# Side-chain changes in a minibinder against 5-carboxymethyl-2-hydroxymuconate Delta-isomerase

Target sequence: MPHCVIEYARSLADKCDLSELLRRVHQAAFDSGLFGLEDIKTRALAVDHYLTGSGHAEFVHINLKILSGRSAEQKQQLSQRVLGAAVSFLGDLIASCSVEVSDMDRASYAKKVS

Starting binder sequence: NEYLARLLAQLSPEERREVKREAERYLALFLPNAGSGPRAQAEREEAYAFIVESYKFRKENGQDQ

In silico complex, binder last:
Amino acid sequence: MPHCVIEYARSLADKCDLSELLRRVHQAAFDSGLFGLEDIKTRALAVDHYLTGSGHAEFVHINLKILSGRSAEQKQQLSQRVLGAAVSFLGDLIASCSVEVSDMDRASYAKKVS
Amino acid sequence: NEYLARLLAQLSPEERREVKREAERYLALFLPNAGSGPRAQAEREEAYAFIVESYKFRKENGQDQ
Repeated sequence: MPHCVIEYARSLADKCDLSELLRRVHQAAFDSGLFGLEDIKTRALAVDHYLTGSGHAEFVHINLKILSGRSAEQKQQLSQRVLGAAVSFLGDLIASCSVEVSDMDRASYAKKVS
Repeated sequence: NEYLARLLAQLSPEERREVKREAERYLALFLPNAGSGPRAQAEREEAYAFIVESYKFRKENGQDQ
């Protein structure tokens, strides 16, 4: 872990290369210096049904699920770096792009690596 | 690159192998089309130095799994 979960308006799949968006988010998470490369899991989930404010503008939201214990400054730098990478790729294709960092409980997180 | 050599000298042989493996995977994933000229070499060396610095930081400050 971290788990980088990208939710995107379905129609974006017709307008850009989502594999490249995933790659840029994956790279930004590593470039934060907080994680080993092989620990990062990045994925995208299409959203078919949504509203954005009073309308239906294209959006991307990224949740970075990380183990607890990082400082507020580290989390802010992480979210800013990932946001920058996503916005640089998406440009004018989206009306909003947001990134949040969620702490996962260390005591209850379980993982198997083969 | 003398800076990179100093960074690597601070690691054990096992740690050097680990960070080298991580750097190779990073380069393959994010810099696969880099050329062979001096600029491309400098870019690879910069990435490698960053990866070594990041590796040391993670070792010193604990790690996520």

The target was 5-carboxymethyl-2-hydroxymuconate Delta-isomerase from Gammaproteobacteria, and the site centred on the helices and connecting loop between its Arg23 and Glu38. From helix 2 of the 65-residue binder, Glu22, Arg25, Tyr26 and Phe30 met this surface, joined by Phe50, Ile51, Ser54 and Arg58 from helix 3. Both chains have a Phe30, so target residues are always identified as such; all others belong to the binder.

The structures and binding effects described here were computed, not measured, and remain predictions however plausible.

## Trial 1: Arg58Leu and Asp64Ser

Leucine in place of Arg58, with serine in place of Asp64, was predicted to weaken binding greatly. Arg58 had lain along target Leu34, Phe35 and Gly36, whereas Asp64, in the tail, only grazed the surface. The variant could not be placed reliably, perhaps because leucine lacked arginine's reach and polar tip. The starting design remained the running best.

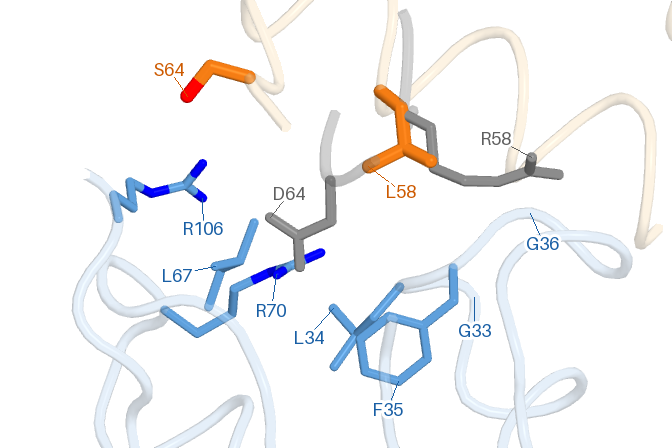
Arg58Leu and Asp64Ser overlaid on the earlier pose, with old side chains gray, new ones orange and target residues, including Leu34, Phe35 and Arg70, blue. Only one of the repeated predictions is pictured each time, with dashes for its possible hydrogen bonds; some don't hold up in repeat predictions, and the text doesn't count them.

## Trial 2: Leu31Met and Phe50His

Methionine in place of Leu31 and histidine in place of Phe50 came out ahead in the prediction. Loop position 31 made no steady target contact in either form, and histidine gave up Phe50's packing against target Asp31. Removing a nonpolar ring from beside a carboxylate may have helped, but the contacts did not explain the gain. Both changes were carried forward.

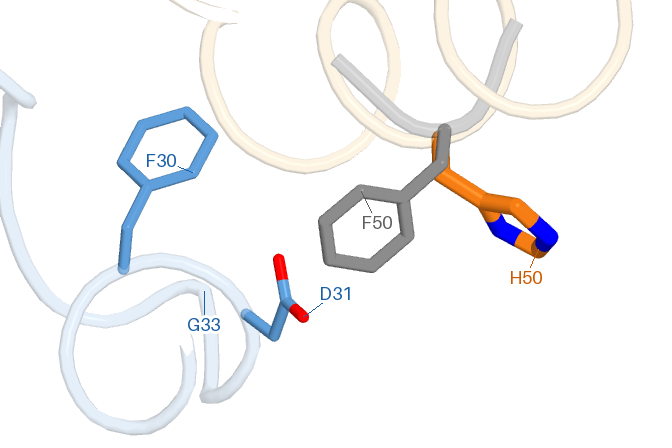
Phe50His beside target Phe30, Asp31 and Gly33.

## Trial 3: Tyr26His and Gln63Met

With histidine in place of Tyr26 and methionine in place of Gln63, the design scored far below the running best. Tyr26 had hydrogen-bonded to target Gln27 and Asp31 while resting against target Phe30, and Gln63, in the tail, had hydrogen-bonded to target Arg70. No dependable arrangement emerged. Histidine's shorter reach or the missing amide could have been responsible, and neither change was kept.

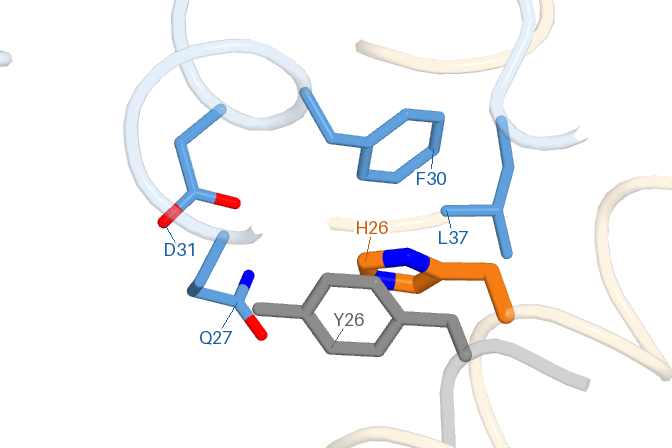
Tyr26His among target Gln27, Phe30, Asp31 and Leu37.

## Trial 4: Arg25Lys and Arg58Tyr

Predicted affinity was much lower with lysine in place of Arg25 and tyrosine in place of Arg58. Arg25 had formed a salt bridge with target Glu38. Because lysine retained the charge, a rigid ring beside the target loop seemed the likelier problem, though the variant's position was too uncertain to tell. The running best stood.

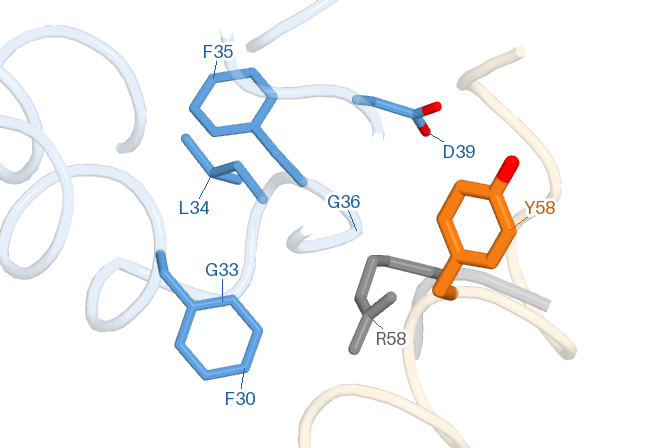
Arg58Tyr beside target Leu34, Phe35 and Gly36.

## Trial 5: Tyr26His, Ile51Glu, Gln63Ala and Gln65Asp

Histidine in place of Tyr26, glutamate in place of Ile51, alanine in place of Gln63 and aspartate in place of Gln65 together ranked far lower. Tyr26 and Ile51 had both touched target Phe30, a poor partner for a carboxylate. In the tail, Gln63 had met target Arg70, and Gln65 target Met1 and Leu67. The variant had no settled fit that might single out a cause, and it was dropped.

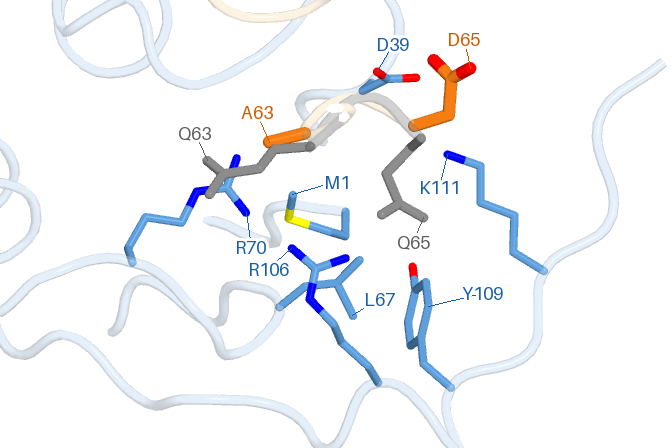
Gln65Asp and Gln63Ala overlaid on the earlier pose, near target Met1, Leu67 and Arg70.

## Trial 6: Tyr26Glu and Leu29Ile

Glutamate in place of Tyr26 and isoleucine in place of Leu29 came out far behind in the prediction. Leu29, on helix 2, had only brushed target Arg23 and His26, which pointed to position 26. Glutamate there removed the ring and could have repelled target Asp31, although no reliable complex was available to check. Neither change was retained.

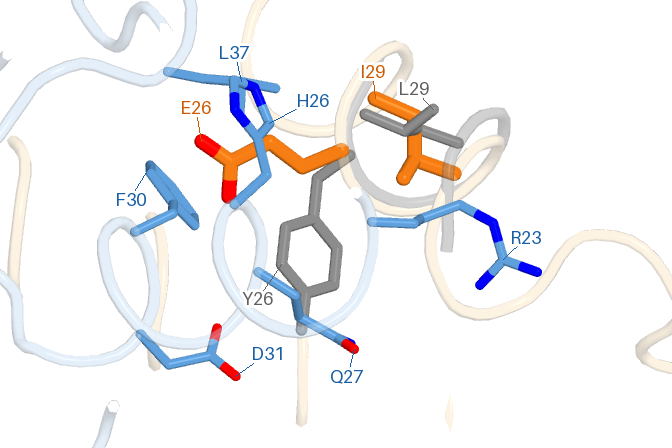
Tyr26Glu and Leu29Ile overlaid on the earlier pose, near target His26, Gln27, Phe30 and Asp31.

## Trial 7: Tyr26Leu, Phe30Glu, Arg58Phe and Gln65Arg

Leucine in place of Tyr26, glutamate in place of Phe30, phenylalanine in place of Arg58 and arginine in place of Gln65 were predicted to weaken binding sharply. The binder's Phe30 had rested against target Arg23, His26 and Gln27. Losing both rings while altering contacts from helix 3 and the tail probably removed too much support. The variant found no clear placement and was discarded.

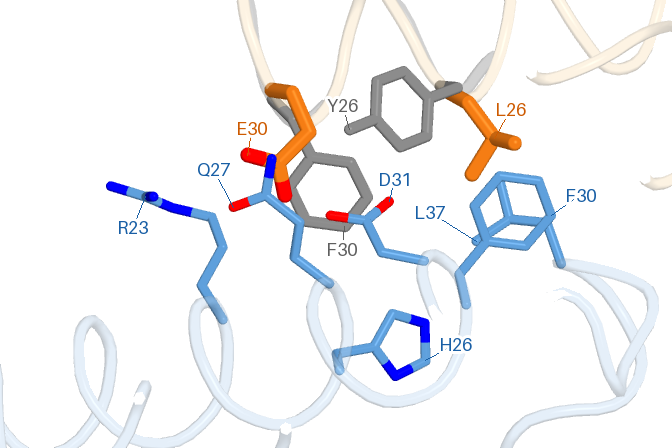
Phe30Glu and Tyr26Leu overlaid on the earlier pose, near target Arg23, His26, Gln27 and Phe30.

## Trial 8: Arg58Phe and Gln63Met

A variant with phenylalanine in place of Arg58 and methionine in place of Gln63 scored far below the running best. Both changes put nonpolar groups where polar ones had met the target, at its Leu34–Gly36 loop and its Arg70. The resulting geometry was uncertain, and either change could have caused the loss. Both were set aside.

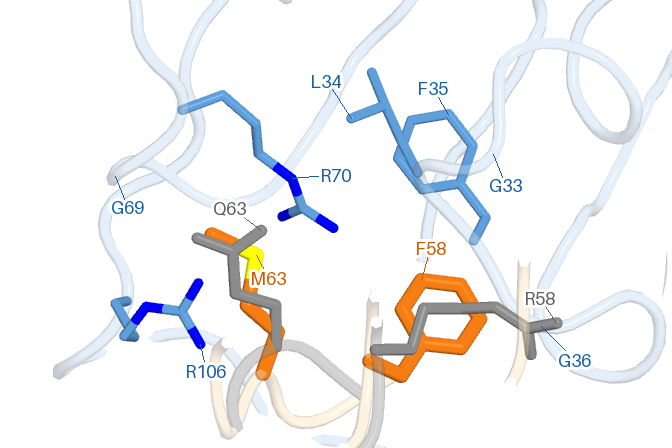
Arg58Phe and Gln63Met near target Leu34, Phe35 and Arg70.

## Trial 9: Arg25Leu, Ile51Val, Ser54Ile and Phe57Leu

Leucine in place of Arg25, valine in place of Ile51, isoleucine in place of Ser54 and leucine in place of Phe57 were predicted to strengthen binding greatly. Leu25 packed against target Leu37 and Glu38, while Arg21, a helical turn away, took over the salt bridge. Tyr26 and Leu29 also gained contact with target Leu37.

On helix 3, Val51 stayed against target Phe30. Ser54 and Phe57 had only skimmed the surface, but Ile54 reached target Phe30 and Asp31, and Leu57 settled on target Gly33. Better burial of target Phe30 and Leu37 was a likely reason for the gain, though no single change could be credited. All four entered the running best.

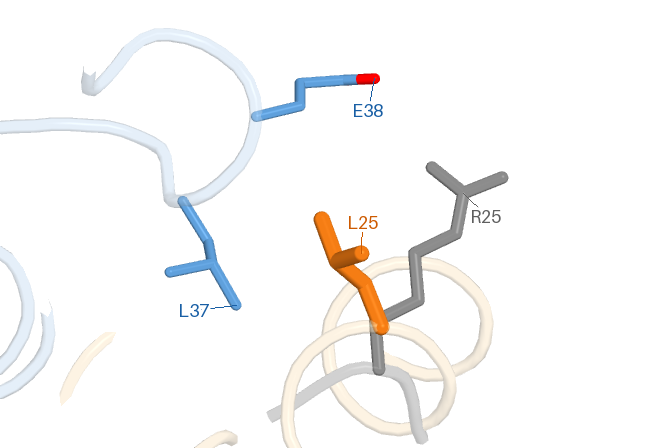
Arg25Leu beside target Leu37 and Glu38.

## Trial 10: Tyr26Lys and Asp64Glu

Lysine in place of Tyr26, with glutamate in place of Asp64, ranked far lower than the new running best. Tyrosine had hydrogen-bonded to target Gln27 and covered target Phe30 and Leu37. Lysine made only glancing contacts, and the binder's Phe30 also lost target His26. Position 64 stayed marginal, so the missing ring was the probable cause. The pair was dropped.

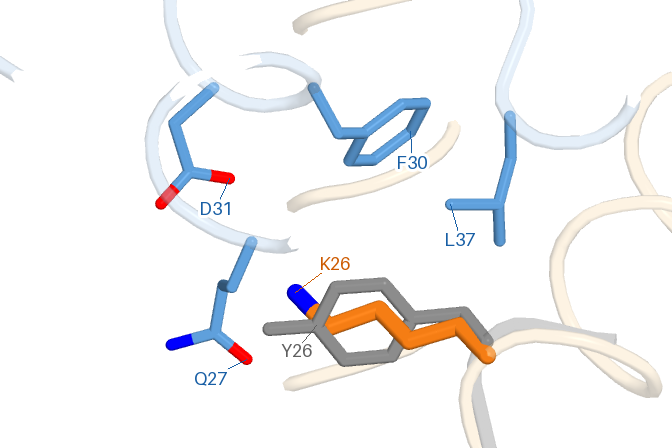
Tyr26Lys among target Gln27, Phe30, Asp31 and Leu37.

## Trial 11: Ala5Glu, Leu25Arg, Ile54Ser and Leu57Arg

Predicted affinity was lower with glutamate in place of Ala5, arginine in place of Leu25, serine in place of Ile54 and arginine in place of Leu57. Position 5, on helix 1, had no steady contact. Arg25 reclaimed target Glu38 from Arg21, but positions 25, 26 and 29 lost target Leu37, and positions 54 and 57 loosened. Gains elsewhere, including a hydrogen bond from Tyr26 to target Asp31, apparently did not compensate. Nothing was carried forward.

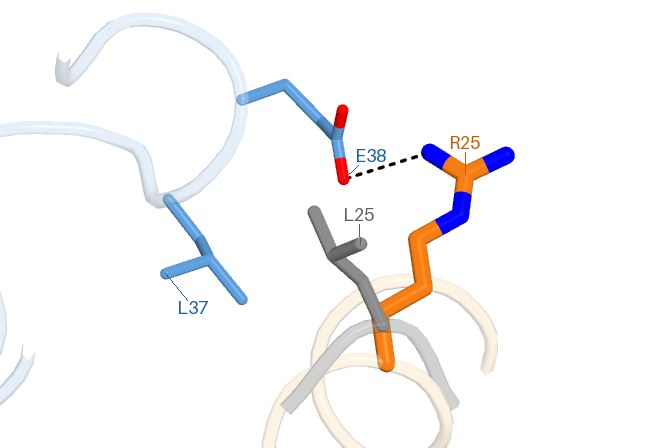
Leu25Arg beside target Leu37 and Glu38.

## Trial 12: Lys20Arg and Gln63Ala

Arginine in place of Lys20 and alanine in place of Gln63 scored about level with the running best. Position 20, on helix 2, made no lasting contact either way. Alanine gave up the hydrogen bond and packing with target Arg70, suggesting that these contributed little in this design. The running best was unchanged.

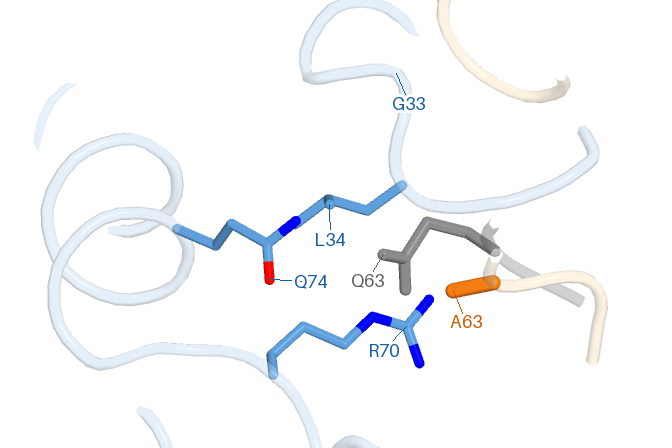
Gln63Ala near target Leu34, Arg70 and Gln74.

## Trial 13: Glu22Leu and Phe30Val

With leucine in place of Glu22 and valine in place of Phe30, the binder came out far behind in the prediction. Leu22 still touched target Phe30 and Leu37 but could not hydrogen-bond to the latter's backbone. The small Val30 kept only target Gln27 of the ring's former partners, and Leu25, Tyr26 and Leu29 all lost target Leu37. Either change might have unsettled helix 2, and neither was kept.

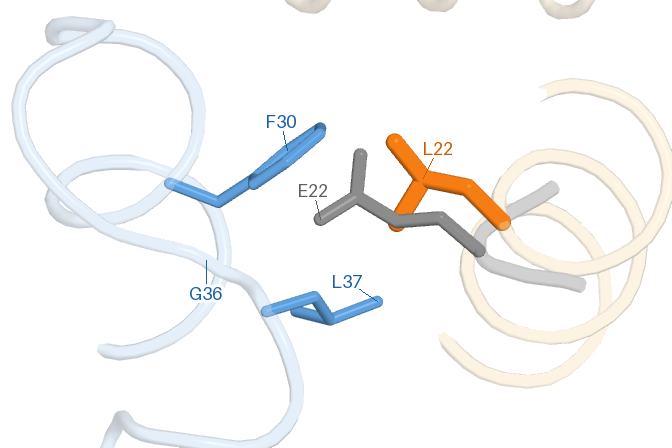
Glu22Leu beside target Phe30, Gly36 and Leu37.

## Trial 14: Phe30Lys and Gln63Asp

Lysine in place of Phe30 and aspartate in place of Gln63 were predicted to weaken binding severely. Lys30 scarcely reached target Gln27, Asp63 lost target Arg70, and Leu25 and Leu29 slipped off target Leu37. Since position 63 had tolerated alanine, the lost ring was the stronger suspect, although aspartate's charge might also have mattered. The variant was discarded.

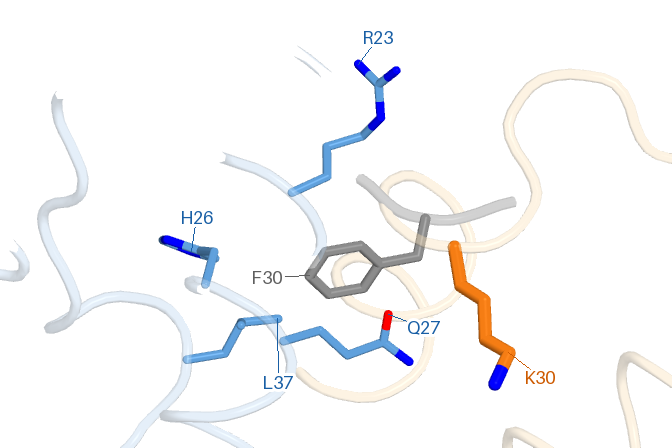
Phe30Lys near target Arg23, His26 and Gln27.

## Trial 15: Arg21Lys and Phe30His

The design ranked far lower with lysine in place of Arg21 and histidine in place of Phe30. Lysine kept the charge but not the salt bridge to target Glu38. His30 hydrogen-bonded to target Gln27 without reproducing phenylalanine's broad packing, and Leu25 and Leu29 again lost target Leu37. A smaller, polar ring may have been insufficient, though the lost bridge confounded the comparison. The running best stood.

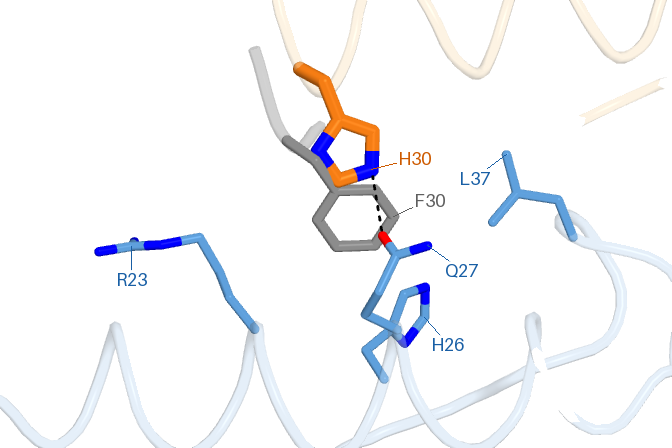
Phe30His near target Arg23, His26 and Gln27.

## Trial 16: Glu22Ile, Leu25Gln, Asn61Gln and Asp64Leu

Isoleucine in place of Glu22, glutamine in place of both Leu25 and Asn61, and leucine in place of Asp64 gave much lower predicted affinity. Positions 61 and 64 were peripheral. Gln25 hydrogen-bonded to target Glu38, but positions 22, 25 and 26 all lost target Leu37, and Arg58 lost target Leu34 and Gly36. Those losses probably outweighed the new bond, and the changes were dropped.

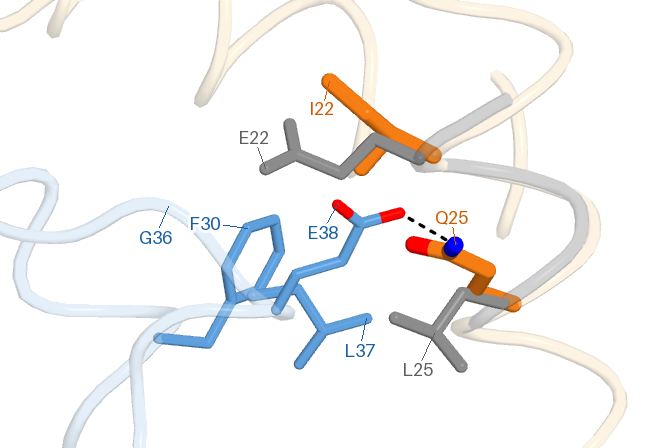
Glu22Ile and Leu25Gln beside target Phe30, Leu37 and Glu38.

## Trial 17: Glu22Asp, Leu29Ala, Phe30Leu and Arg58Leu

Aspartate in place of Glu22, alanine in place of Leu29 and leucine in place of both Phe30 and Arg58 scored far below the running best. Glu22 and Leu29 had held target Leu37, Phe30 had lain on the target helix, and Arg58 had hydrogen-bonded to the backbone of target Phe35. Shortening all four plausibly left too little contact, but no trustworthy placement emerged. None was retained.

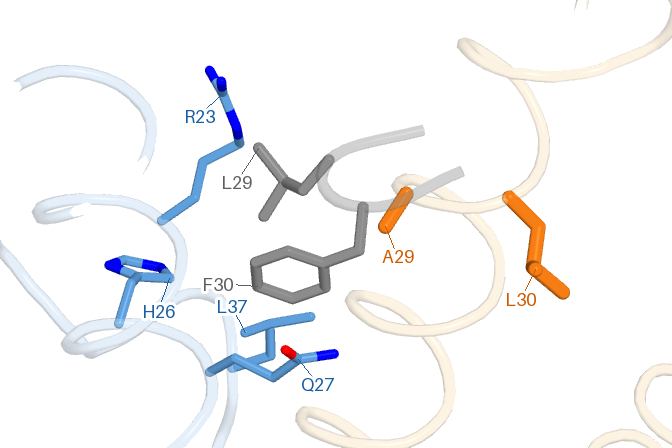
Phe30Leu and Leu29Ala overlaid on the earlier pose, near target Arg23, His26, Gln27 and Leu37.

## Trial 18: Leu25Val and Ile54Lys

Valine in place of Leu25 and lysine in place of Ile54 came out behind in the prediction. Val25 kept target Leu37 but lost target Glu38, as did Arg21. Lys54 preserved the packing and added a hydrogen bond to the backbone of target Asp31, yet brought its positive charge close to target Arg81. Repulsion, the lost salt bridge or both could explain the decline, and neither change was kept.

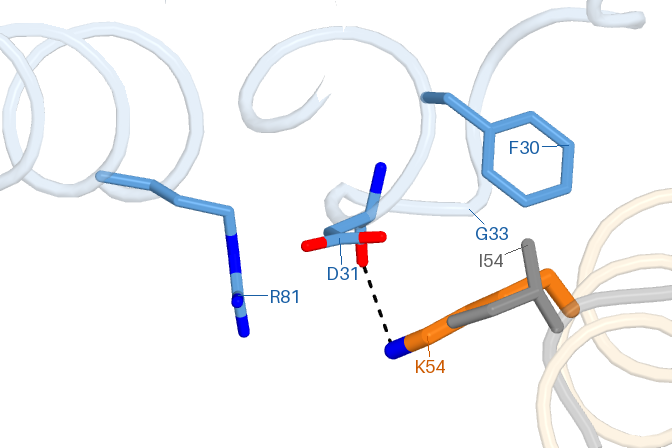
Ile54Lys near target Phe30, Asp31, Gly33 and Arg81.

## The best design and what the target favors

The design from trial 9 was the best overall and ranked far higher than the start. It combined Met31 and His50 from trial 2 with Leu25, Val51, Ile54 and Leu57. Its interface was predicted with confidence, and in the final model His50 hydrogen-bonded to target Asp31, while Gln65 engaged target Met1, Phe35, Leu67 and Arg70.

Final binder sequence: NEYLARLLAQLSPEERREVKREAELYLALFMPNAGSGPRAQAEREEAYAHVVEIYKLRKENGQDQ

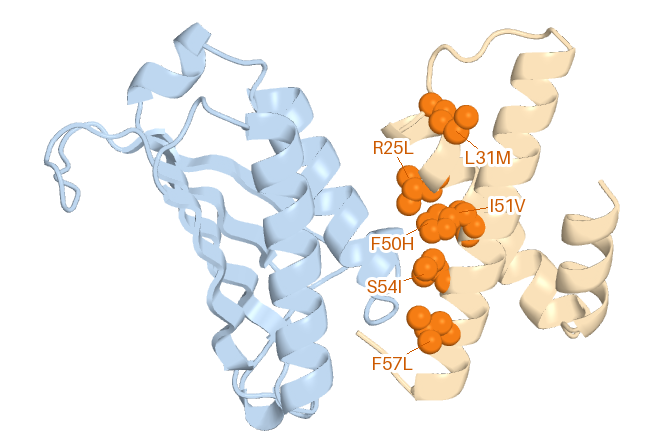
The whole final complex, with the target pale blue, the binder pale orange and side chains that differ from the start as orange spheres.

The predictions favored a nonpolar cover over target Phe30 and Leu37, edged with polar contacts. On helix 2, that meant tyrosine at 26 for both packing and a hydrogen bond to target Gln27, phenylalanine at 30 against the target helix, and leucines at 25 and 29. Glu22 reached the backbone of target Leu37, and Arg21 paired with target Glu38. On helix 3, it meant aliphatic side chains at 51, 54 and 57, with Arg58 stretched along the target's Gly33–Gly36 loop. The contact made by Gln63 appeared dispensable.

The predictions argued most strongly against replacing Glu22, Tyr26, Phe30 or Arg58: every variant that did so ranked far lower, though each also carried other changes. They also disfavored designs that traded packing on target Leu37 for a polar contact from position 25, or that placed a positive charge at 54, near target Arg81.